Substitutions in a nanobody directed at a Providencia LysR substrate-binding domain

A loop glutamate, met by paired arginines from the binder, marks the site studied here on a LysR substrate-binding domain-containing protein from Providencia. The binder is a 125-residue nanobody. All structures and binding outcomes are computed, and none is measured.

Target sequence: MALRRNDFKWNDNIHSTRICAERMGVVKRVDDTPYQRMNLLTPSSRPTVWETWQSRTGVNLQGNKRINFEHFYLCLQAALAGQGIAMASFLMVADEIKSGQLMAPEGFIEDGSAYYILAPKMLNTHSAGGIFMEWLIENVNQSLQLTQ

Starting nanobody: QVQLVESGGGSVQAGGSLRLSCAASGTTNFLVIIGWFRQAPGKEREGVAALRIRRGITYYADSVKGRFTVSLDNAKNTVYLQMNSLKPEDTALYYCAATVFFSSDALSEELYQYWGQGTQVTVSA

Backbone model:
Amino acid sequence: MALRRNDFKWNDNIHSTRICAERMGVVKRVDDTPYQRMNLLTPSSRPTVWETWQSRTGVNLQGNKRINFEHFYLCLQAALAGQGIAMASFLMVADEIKSGQLMAPEGFIEDGSAYYILAPKMLNTHSAGGIFMEWLIENVNQSLQLTQ
Amino acid sequence: QVQLVESGGGSVQAGGSLRLSCAASGTTNFLVIIGWFRQAPGKEREGVAALRIRRGITYYADSVKGRFTVSLDNAKNTVYLQMNSLKPEDTALYYCAATVFFSSDALSEELYQYWGQGTQVTVSA
Repeated sequence: MALRRNDFKWNDNIHSTRICAERMGVVKRVDDTPYQRMNLLTPSSRPTVWETWQSRTGVNLQGNKRINFEHFYLCLQAALAGQGIAMASFLMVADEIKSGQLMAPEGFIEDGSAYYILAPKMLNTHSAGGIFMEWLIENVNQSLQLTQ
Repeated sequence: QVQLVESGGGSVQAGGSLRLSCAASGTTNFLVIIGWFRQAPGKEREGVAALRIRRGITYYADSVKGRFTVSLDNAKNTVYLQMNSLKPEDTALYYCAATVFFSSDALSEELYQYWGQGTQVTVSA
């Protein structure tokens, strides 16, 4: 059992349960600095993230400096420190948004992908996997409810 | 912790005007769109107008275009809905709503996470 975005192709004999839409956004520390000239905090695992964003939104960031990090978590920490902008899934930063540590100047935009639970067989609601899946769905829903 | 409080509802005769206010408080710096929705008795809630806060872009339902204007007072952190040339069919409970998400379909209620309690507008013939 795995939680995955549908940004890759998986085996036809794998059962999938859609959890929620993916929503991506540029995030920065809350301050008065305009994001358009800030450094692009870029994770090694997703080296094309900024090209995808520019293509989807039409916002031009071509001249901006890139700062490469091994992992997204480091990009997030650098953004919290005011060192640049990061490209984040809403679910990954919902707590920082709720607390006012981060802001998303353009908001979070669906990219056409979604999060799925993948399993070799359809999960029984009475099994350990089924109970975990129900717990995960509830926790995702709570994260999406910013007023609670 | 976003709270939205509507005000300015009331009764008016057809052809009259009202201005609704939506005061936003709490941690509001992450909000992207503020919208106005309405629900008449026995009908589904529908989008009326919306404002993309930092871009100043406005959206209107066809039924209110030219009569309603949405605007923002940055100093008061308040969004207004100016309603002119009111008709009896504008009678509804009007809601202010806000979202951190962006979509070009800004009048879709599914986009919005934060909602006010609503303010009643009644337009008599």

Numbering is sequential along each chain and follows no antibody scheme. At the start, binder Arg52 and Arg55 in CDR2 form salt bridges with that glutamate, target Glu106. In CDR3, Val100 and Phe102 hydrogen-bond backbone to backbone with target Phe108, while Phe101 lies against target Arg23, Phe90 and Phe108. Each round alters the template, meaning the best nanobody so far, and is compared with it. Residues belong to the binder unless assigned to the target.

The first round tests R55K in CDR2, where the arginine pairs with target Glu106. Predicted binding drops, and the variant cannot be placed reliably on the target. Lysine keeps the charge, so the longer reach or forked hydrogen bonding of arginine may matter. The template is unchanged.

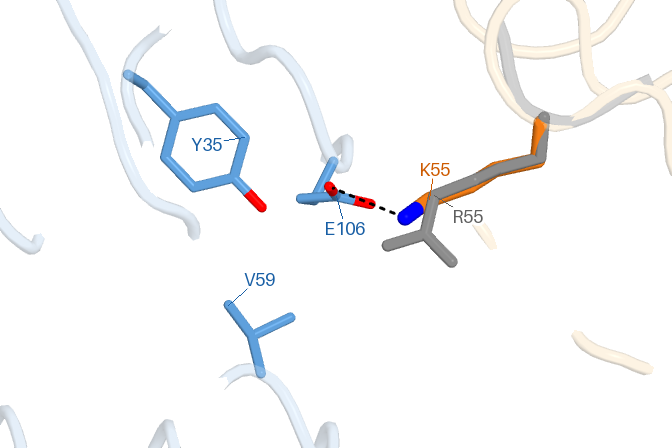
R55K near target Tyr35, Val59 and Glu106, with the old side chain in gray, the new one in orange and target residues in blue. These views use one predicted model apiece and draw its polar contacts as dashes; the text goes by what most predictions agree on, which may be fewer bonds.

T27Y replaces a CDR1 threonine that grazes target Lys98 and Gly100. The substitution is a predicted loss for binding and is set aside. No dependable complex emerges, perhaps because a large ring is hard to fit so near the target backbone.

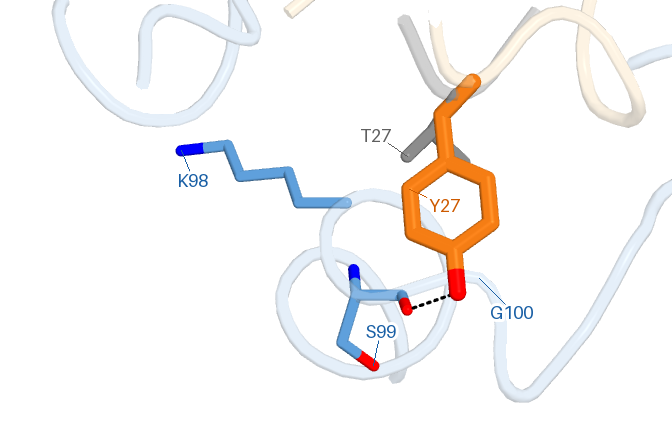
T27Y beside target Lys98, Ser99 and Gly100.

R54H and R55L come together in CDR2, where Arg54 skims target Met103, Ala104 and Pro105, and Arg55 bridges to target Glu106. This variant's modelled binding is weaker than the template's, and its placement is uncertain. Leucine cannot form the salt bridge, a plausible cause, although the histidine may contribute. Neither is kept.

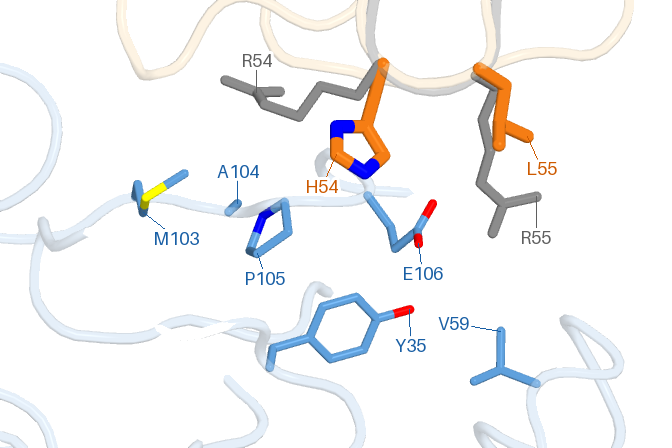
R54H and R55L, laid onto the earlier design's pose, near target Met103, Ala104, Pro105 and Glu106.

The next round combines V32M in CDR1 with Y114T in CDR3. The valine rests against target Glu106 and Gly107, and the tyrosine against target Leu146. The template is expected to remain the better binder, and the variant finds no settled position. Methionine could crowd the target loop, or threonine could fall short of the leucine; the pairing leaves this open.

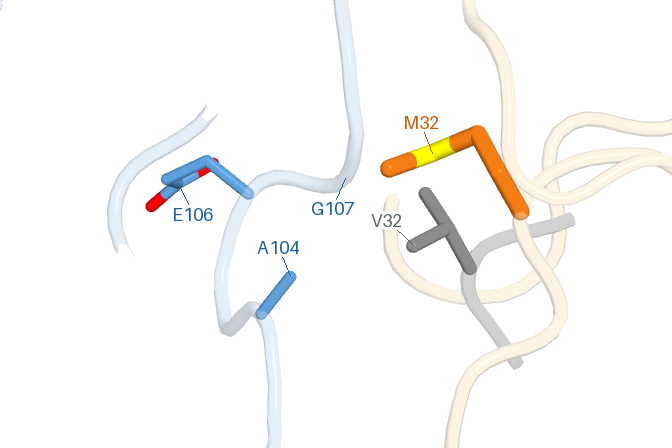
V32M near target Ala104, Glu106 and Gly107.

F102K alters the CDR3 residue that bonds to the backbone of target Phe108 and leans on target Ile109. Predicted affinity goes down, with no trustworthy geometry, and the template stands. Lysine can make the same backbone bond, so the likelier problem is trading a ring for a flexible, charged chain beside a hydrophobic residue.

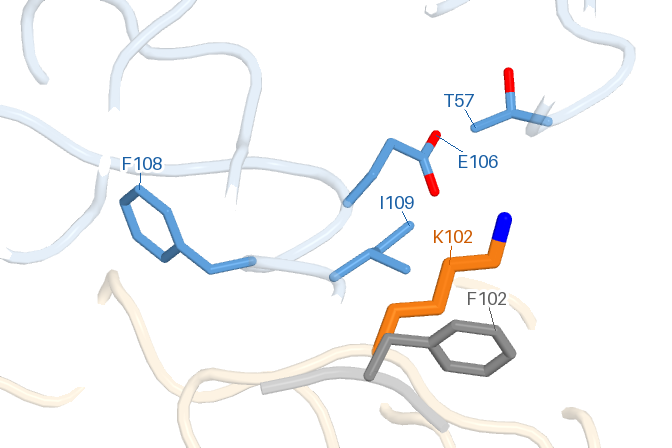
F102K, laid onto the earlier design's pose, near target Phe108 and Ile109.

N29R and F102Y are tested together. Asn29 in CDR1 touches target Val30, and Phe102 meets target Phe108 and Ile109. Computed binding rises, and the variant becomes the template. Arg29 still touches target Val30 and adds a hydrogen bond to the backbone of target Asp31 and a salt bridge with target Asp32. Tyr102 preserves the phenylalanine's contacts. Elsewhere, Arg54 settles against target Pro105, and Gln113 bonds to the backbone of target Leu144. A long cation suits this acidic loop, but the gain cannot be assigned to either substitution alone.

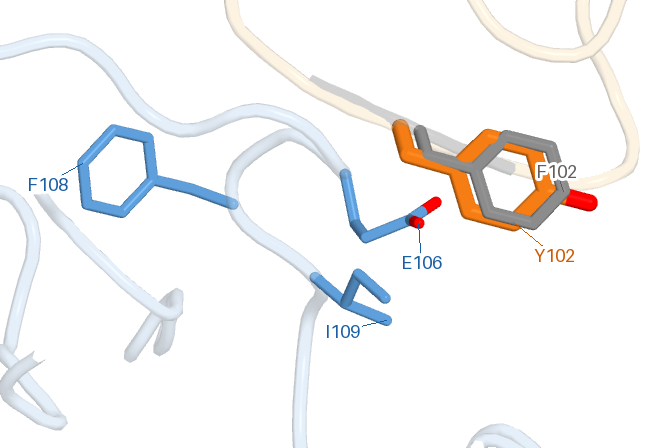
F102Y beside target Glu106, Phe108 and Ile109.

R52G removes a CDR2 side chain that forms a salt bridge with target Glu106. It is a large predicted loss for binding and is discarded. The complex is no longer well defined, probably because the ion pair is gone, though glycine may also loosen the loop.

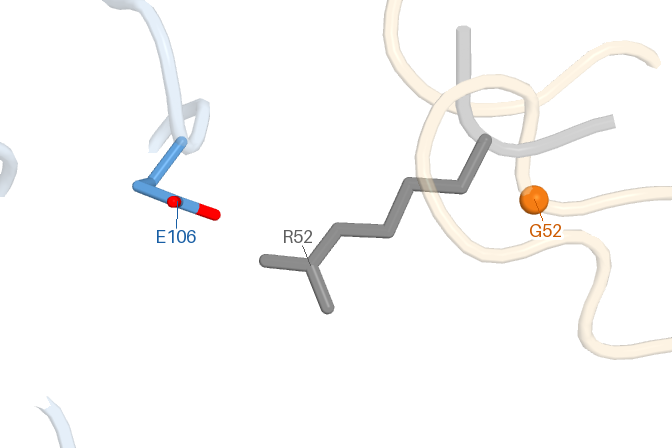
R52G opposite target Glu106.

Y102P and Q113I both fall in CDR3. Tyr102 bonds to the backbone of target Phe108 and touches target Ile109, while Gln113 bonds to the backbone of target Leu144 and touches target Leu146. Modelled binding is far weaker than that of the template, which stays, and the variant's position is unresolved. Proline has no backbone amide hydrogen and isoleucine has no polar side chain, so either could break a hydrogen bond.

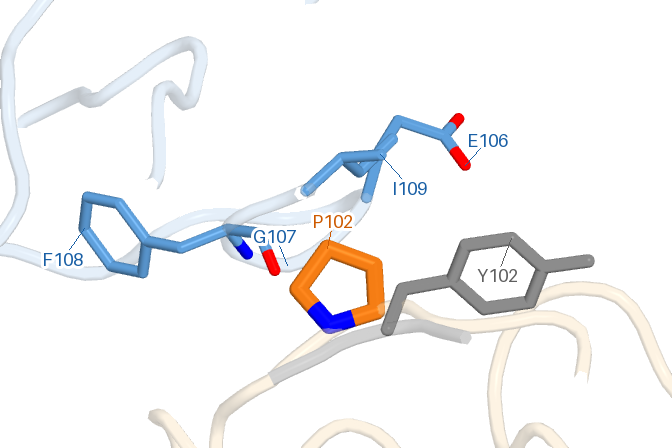
Y102P, laid onto the earlier design's pose, near target Gly107, Phe108 and Ile109.

I34V shortens a CDR1 residue that has no persistent contact with the target. The variant is predicted to outperform the template and replaces it. Val34 likewise stays off the target, but Val100 gains contact with target Phe108, and Gln113 with target Gln145. The effect is presumably indirect, perhaps a small shift in how the loops are supported.

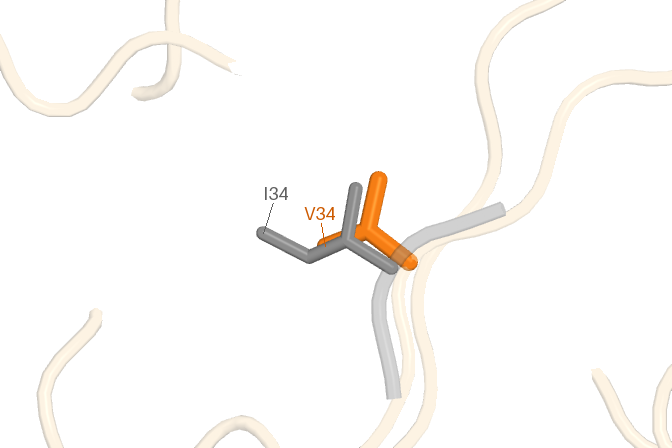
I34V, with no target residue close enough to be drawn.

V32Y is paired with Y102P. Val32 lies against target Gly107, and Tyr102 engages target Phe108 and Ile109. Predicted affinity goes down steeply, no credible arrangement is found, and both are dropped. This repeats the large loss seen with Pro102, casting suspicion on it, although it is never tested alone and tyrosine may be too bulky at position 32.

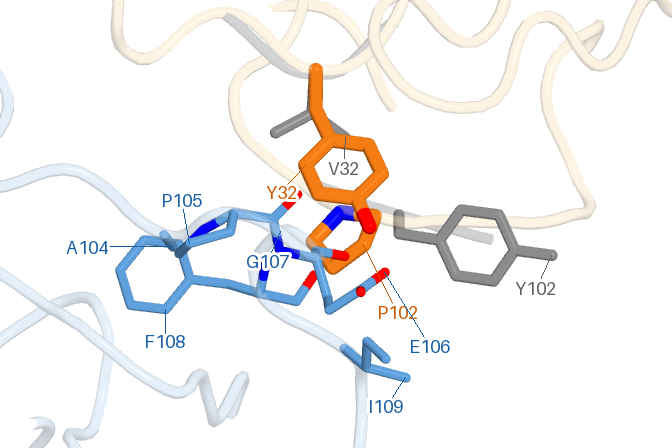
V32Y and Y102P, laid onto the earlier design's pose, along target Ala104 to Ile109.

V100I and Y114S follow, both in CDR3. Val100 nestles against target Phe90 and Phe108 and bonds to the latter's backbone, while Tyr114 covers target Leu146. Computed binding drops sharply, leaving the variant without a reliable placement and the template as before. Isoleucine may overfill a snug space, or serine may leave the leucine uncovered.

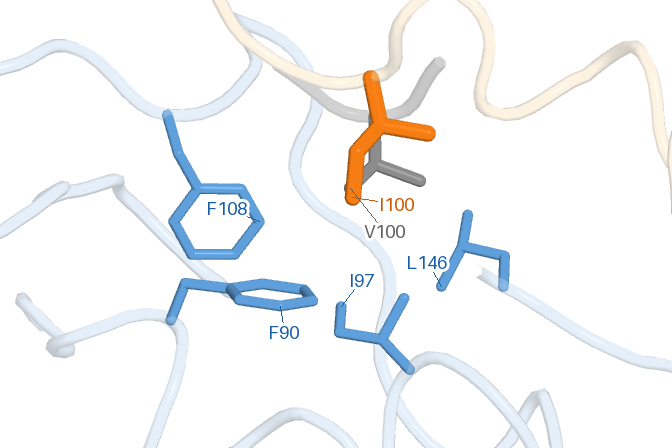
V100I among target Phe90, Ile97, Phe108 and Leu146.

R52E reverses the charge of an arginine paired with target Glu106. This is a large predicted loss for binding, and it is not retained. The complex is poorly determined. Like charges would repel, but glycine also fares badly here, so losing the arginine may be explanation enough.

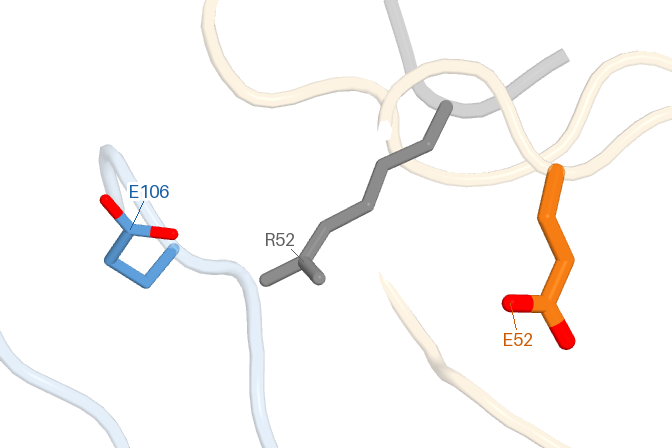
R52E facing target Glu106.

F30T replaces a CDR1 ring that presses on target Ile97 and Met103. Modelled binding is far stronger than the template's, and the variant takes its place. Thr30 only brushes target Val30, Ile97, Gly100, Leu102 and Met103. However, framework Gln1 now touches target Lys98 and bonds to it backbone to backbone, and Thr27 closes on target Gly100. The ring may have been holding this edge of the nanobody away from the target, despite its hydrophobic neighbors.

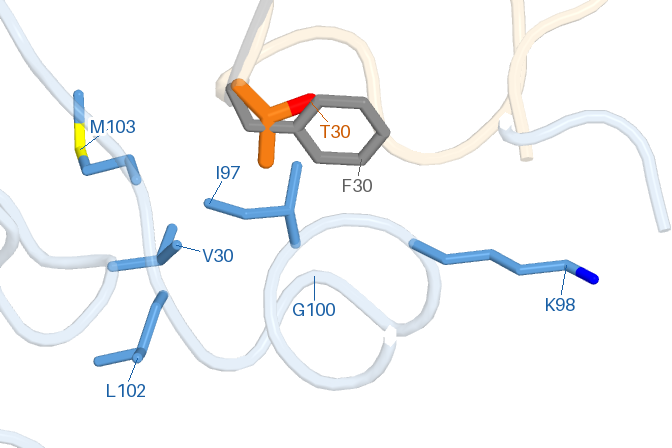
F30T among target Val30, Ile97, Gly100, Leu102 and Met103.

R54Y changes a CDR2 arginine that lies on target Pro105 and bonds to its backbone. The variant is expected to roughly match the template, which is kept. Tyr54 loses that bond but still touches the proline, reaches target Tyr35 and Gln36, and hydrogen-bonds to the glutamine. The new interactions seem to offset the lost one.

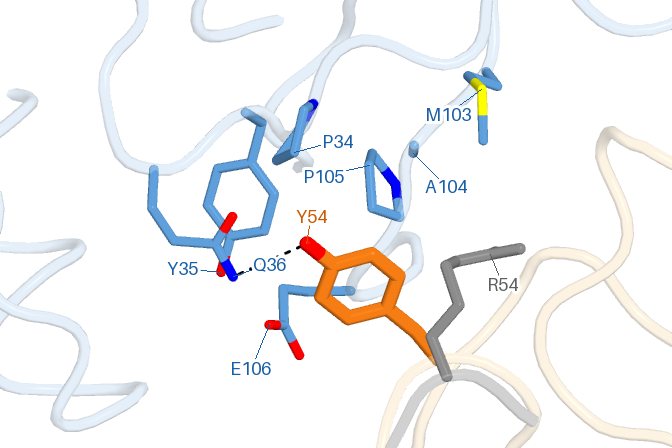
R54Y near target Tyr35, Gln36 and Pro105.

Y114F removes the hydroxyl from the CDR3 ring resting on target Leu146. Predicted affinity stays about the same, and the tyrosine remains in the template. Phe114 keeps the leucine contact, and Thr30 draws closer to target Met103. The hydroxyl appears dispensable.

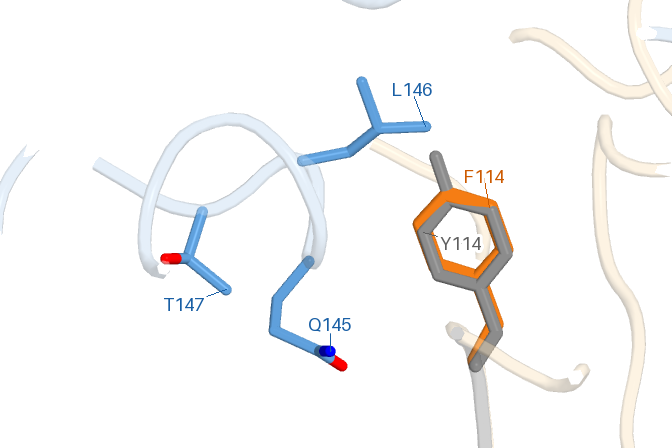
Y114F beside target Gln145, Leu146 and Thr147.

Q113N shortens the CDR3 amide that bonds to the backbone of target Leu144 and touches target Leu146. Computed binding stays roughly level, so the template holds. Asn113 preserves both interactions, suggesting that either amide can serve. Gln1 gains contact with target Gln148, while Val100 slips from target Phe90 and Phe108.

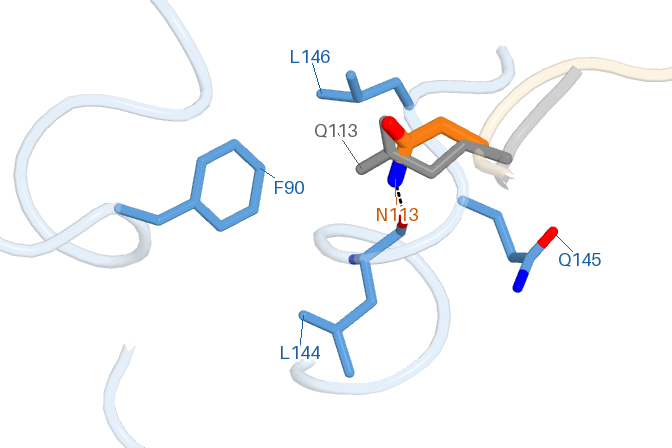
Q113N near target Leu144, Gln145 and Leu146.

R29P in CDR1 is combined with F101I in CDR3. Arg29 engages target Val30, Asp31 and Asp32, and Phe101 sits against target Arg23, Phe90 and Phe108. The pair is a large predicted loss for binding and is not adopted. No convincing complex results. Proline gives up the salt bridge and isoleucine the aromatic face, and their shares cannot be separated.

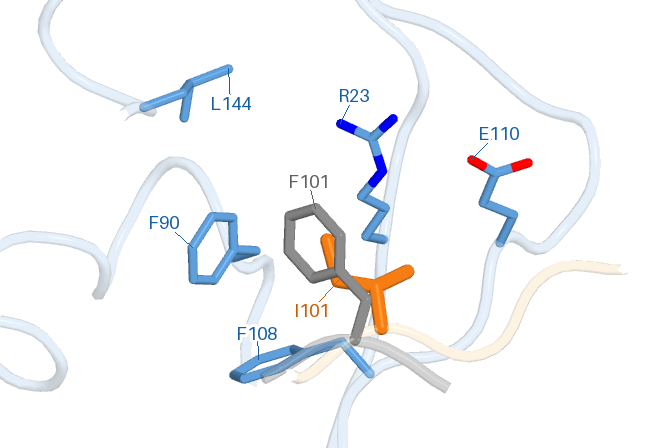
F101I near target Arg23, Phe90 and Phe108.

Y114R puts a charged residue in place of the CDR3 ring on target Leu146. Modelled binding is about on par with the template's, and the substitution is not carried forward. Arg114 touches target Leu146 and Thr147, its long hydrocarbon stem perhaps standing in for the ring. Gln1 trades contact with target Lys98 for target Gln148. Thr27 bonds to the backbone of target Lys98 and touches target Ser99, while Arg29 loses its bond to target Asp31.

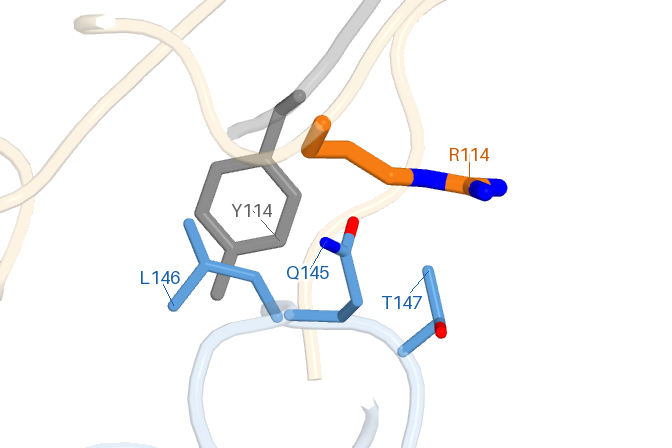
Y114R beside target Gln145, Leu146 and Thr147.

The best design overall carries N29R, F30T, I34V and F102Y. It is predicted to bind far better than the starting nanobody, with a confidently modelled interface.

Final nanobody: QVQLVESGGGSVQAGGSLRLSCAASGTTRTLVIVGWFRQAPGKEREGVAALRIRRGITYYADSVKGRFTVSLDNAKNTVYLQMNSLKPEDTALYYCAATVFYSSDALSEELYQYWGQGTQVTVSA

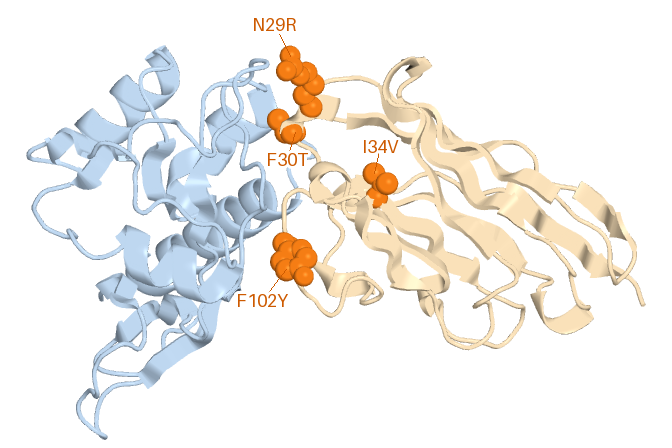
The whole final complex, with the target in pale blue, the binder in pale orange and side chains that differ from the start as orange spheres.

Against this target, the predictions favor arginines at binder positions 52 and 55 to meet target Glu106, with even lysine falling short at 55. They favor a CDR3 that pairs its backbone with target Phe108 and presents hydrophobic side chains, retaining Val100, Phe101 and an aromatic residue at 102. In CDR1, they favor small residues at 27 and 30 and valine at the non-contacting position 34. Arg29, facing target Asp32, and the compact Val32 also belong to the preferred design, though neither is tested alone.

There is more latitude at position 54 (arginine or tyrosine), 113 (glutamine or asparagine) and 114 (tyrosine, phenylalanine or arginine over target Leu146). The predictions disfavor glycine or glutamate at 52, bulky rings at 27 or 30, and lysine at 102. On the weaker evidence of paired substitutions, they also argue against proline at 102, larger residues at 32 and short polar residues at 114.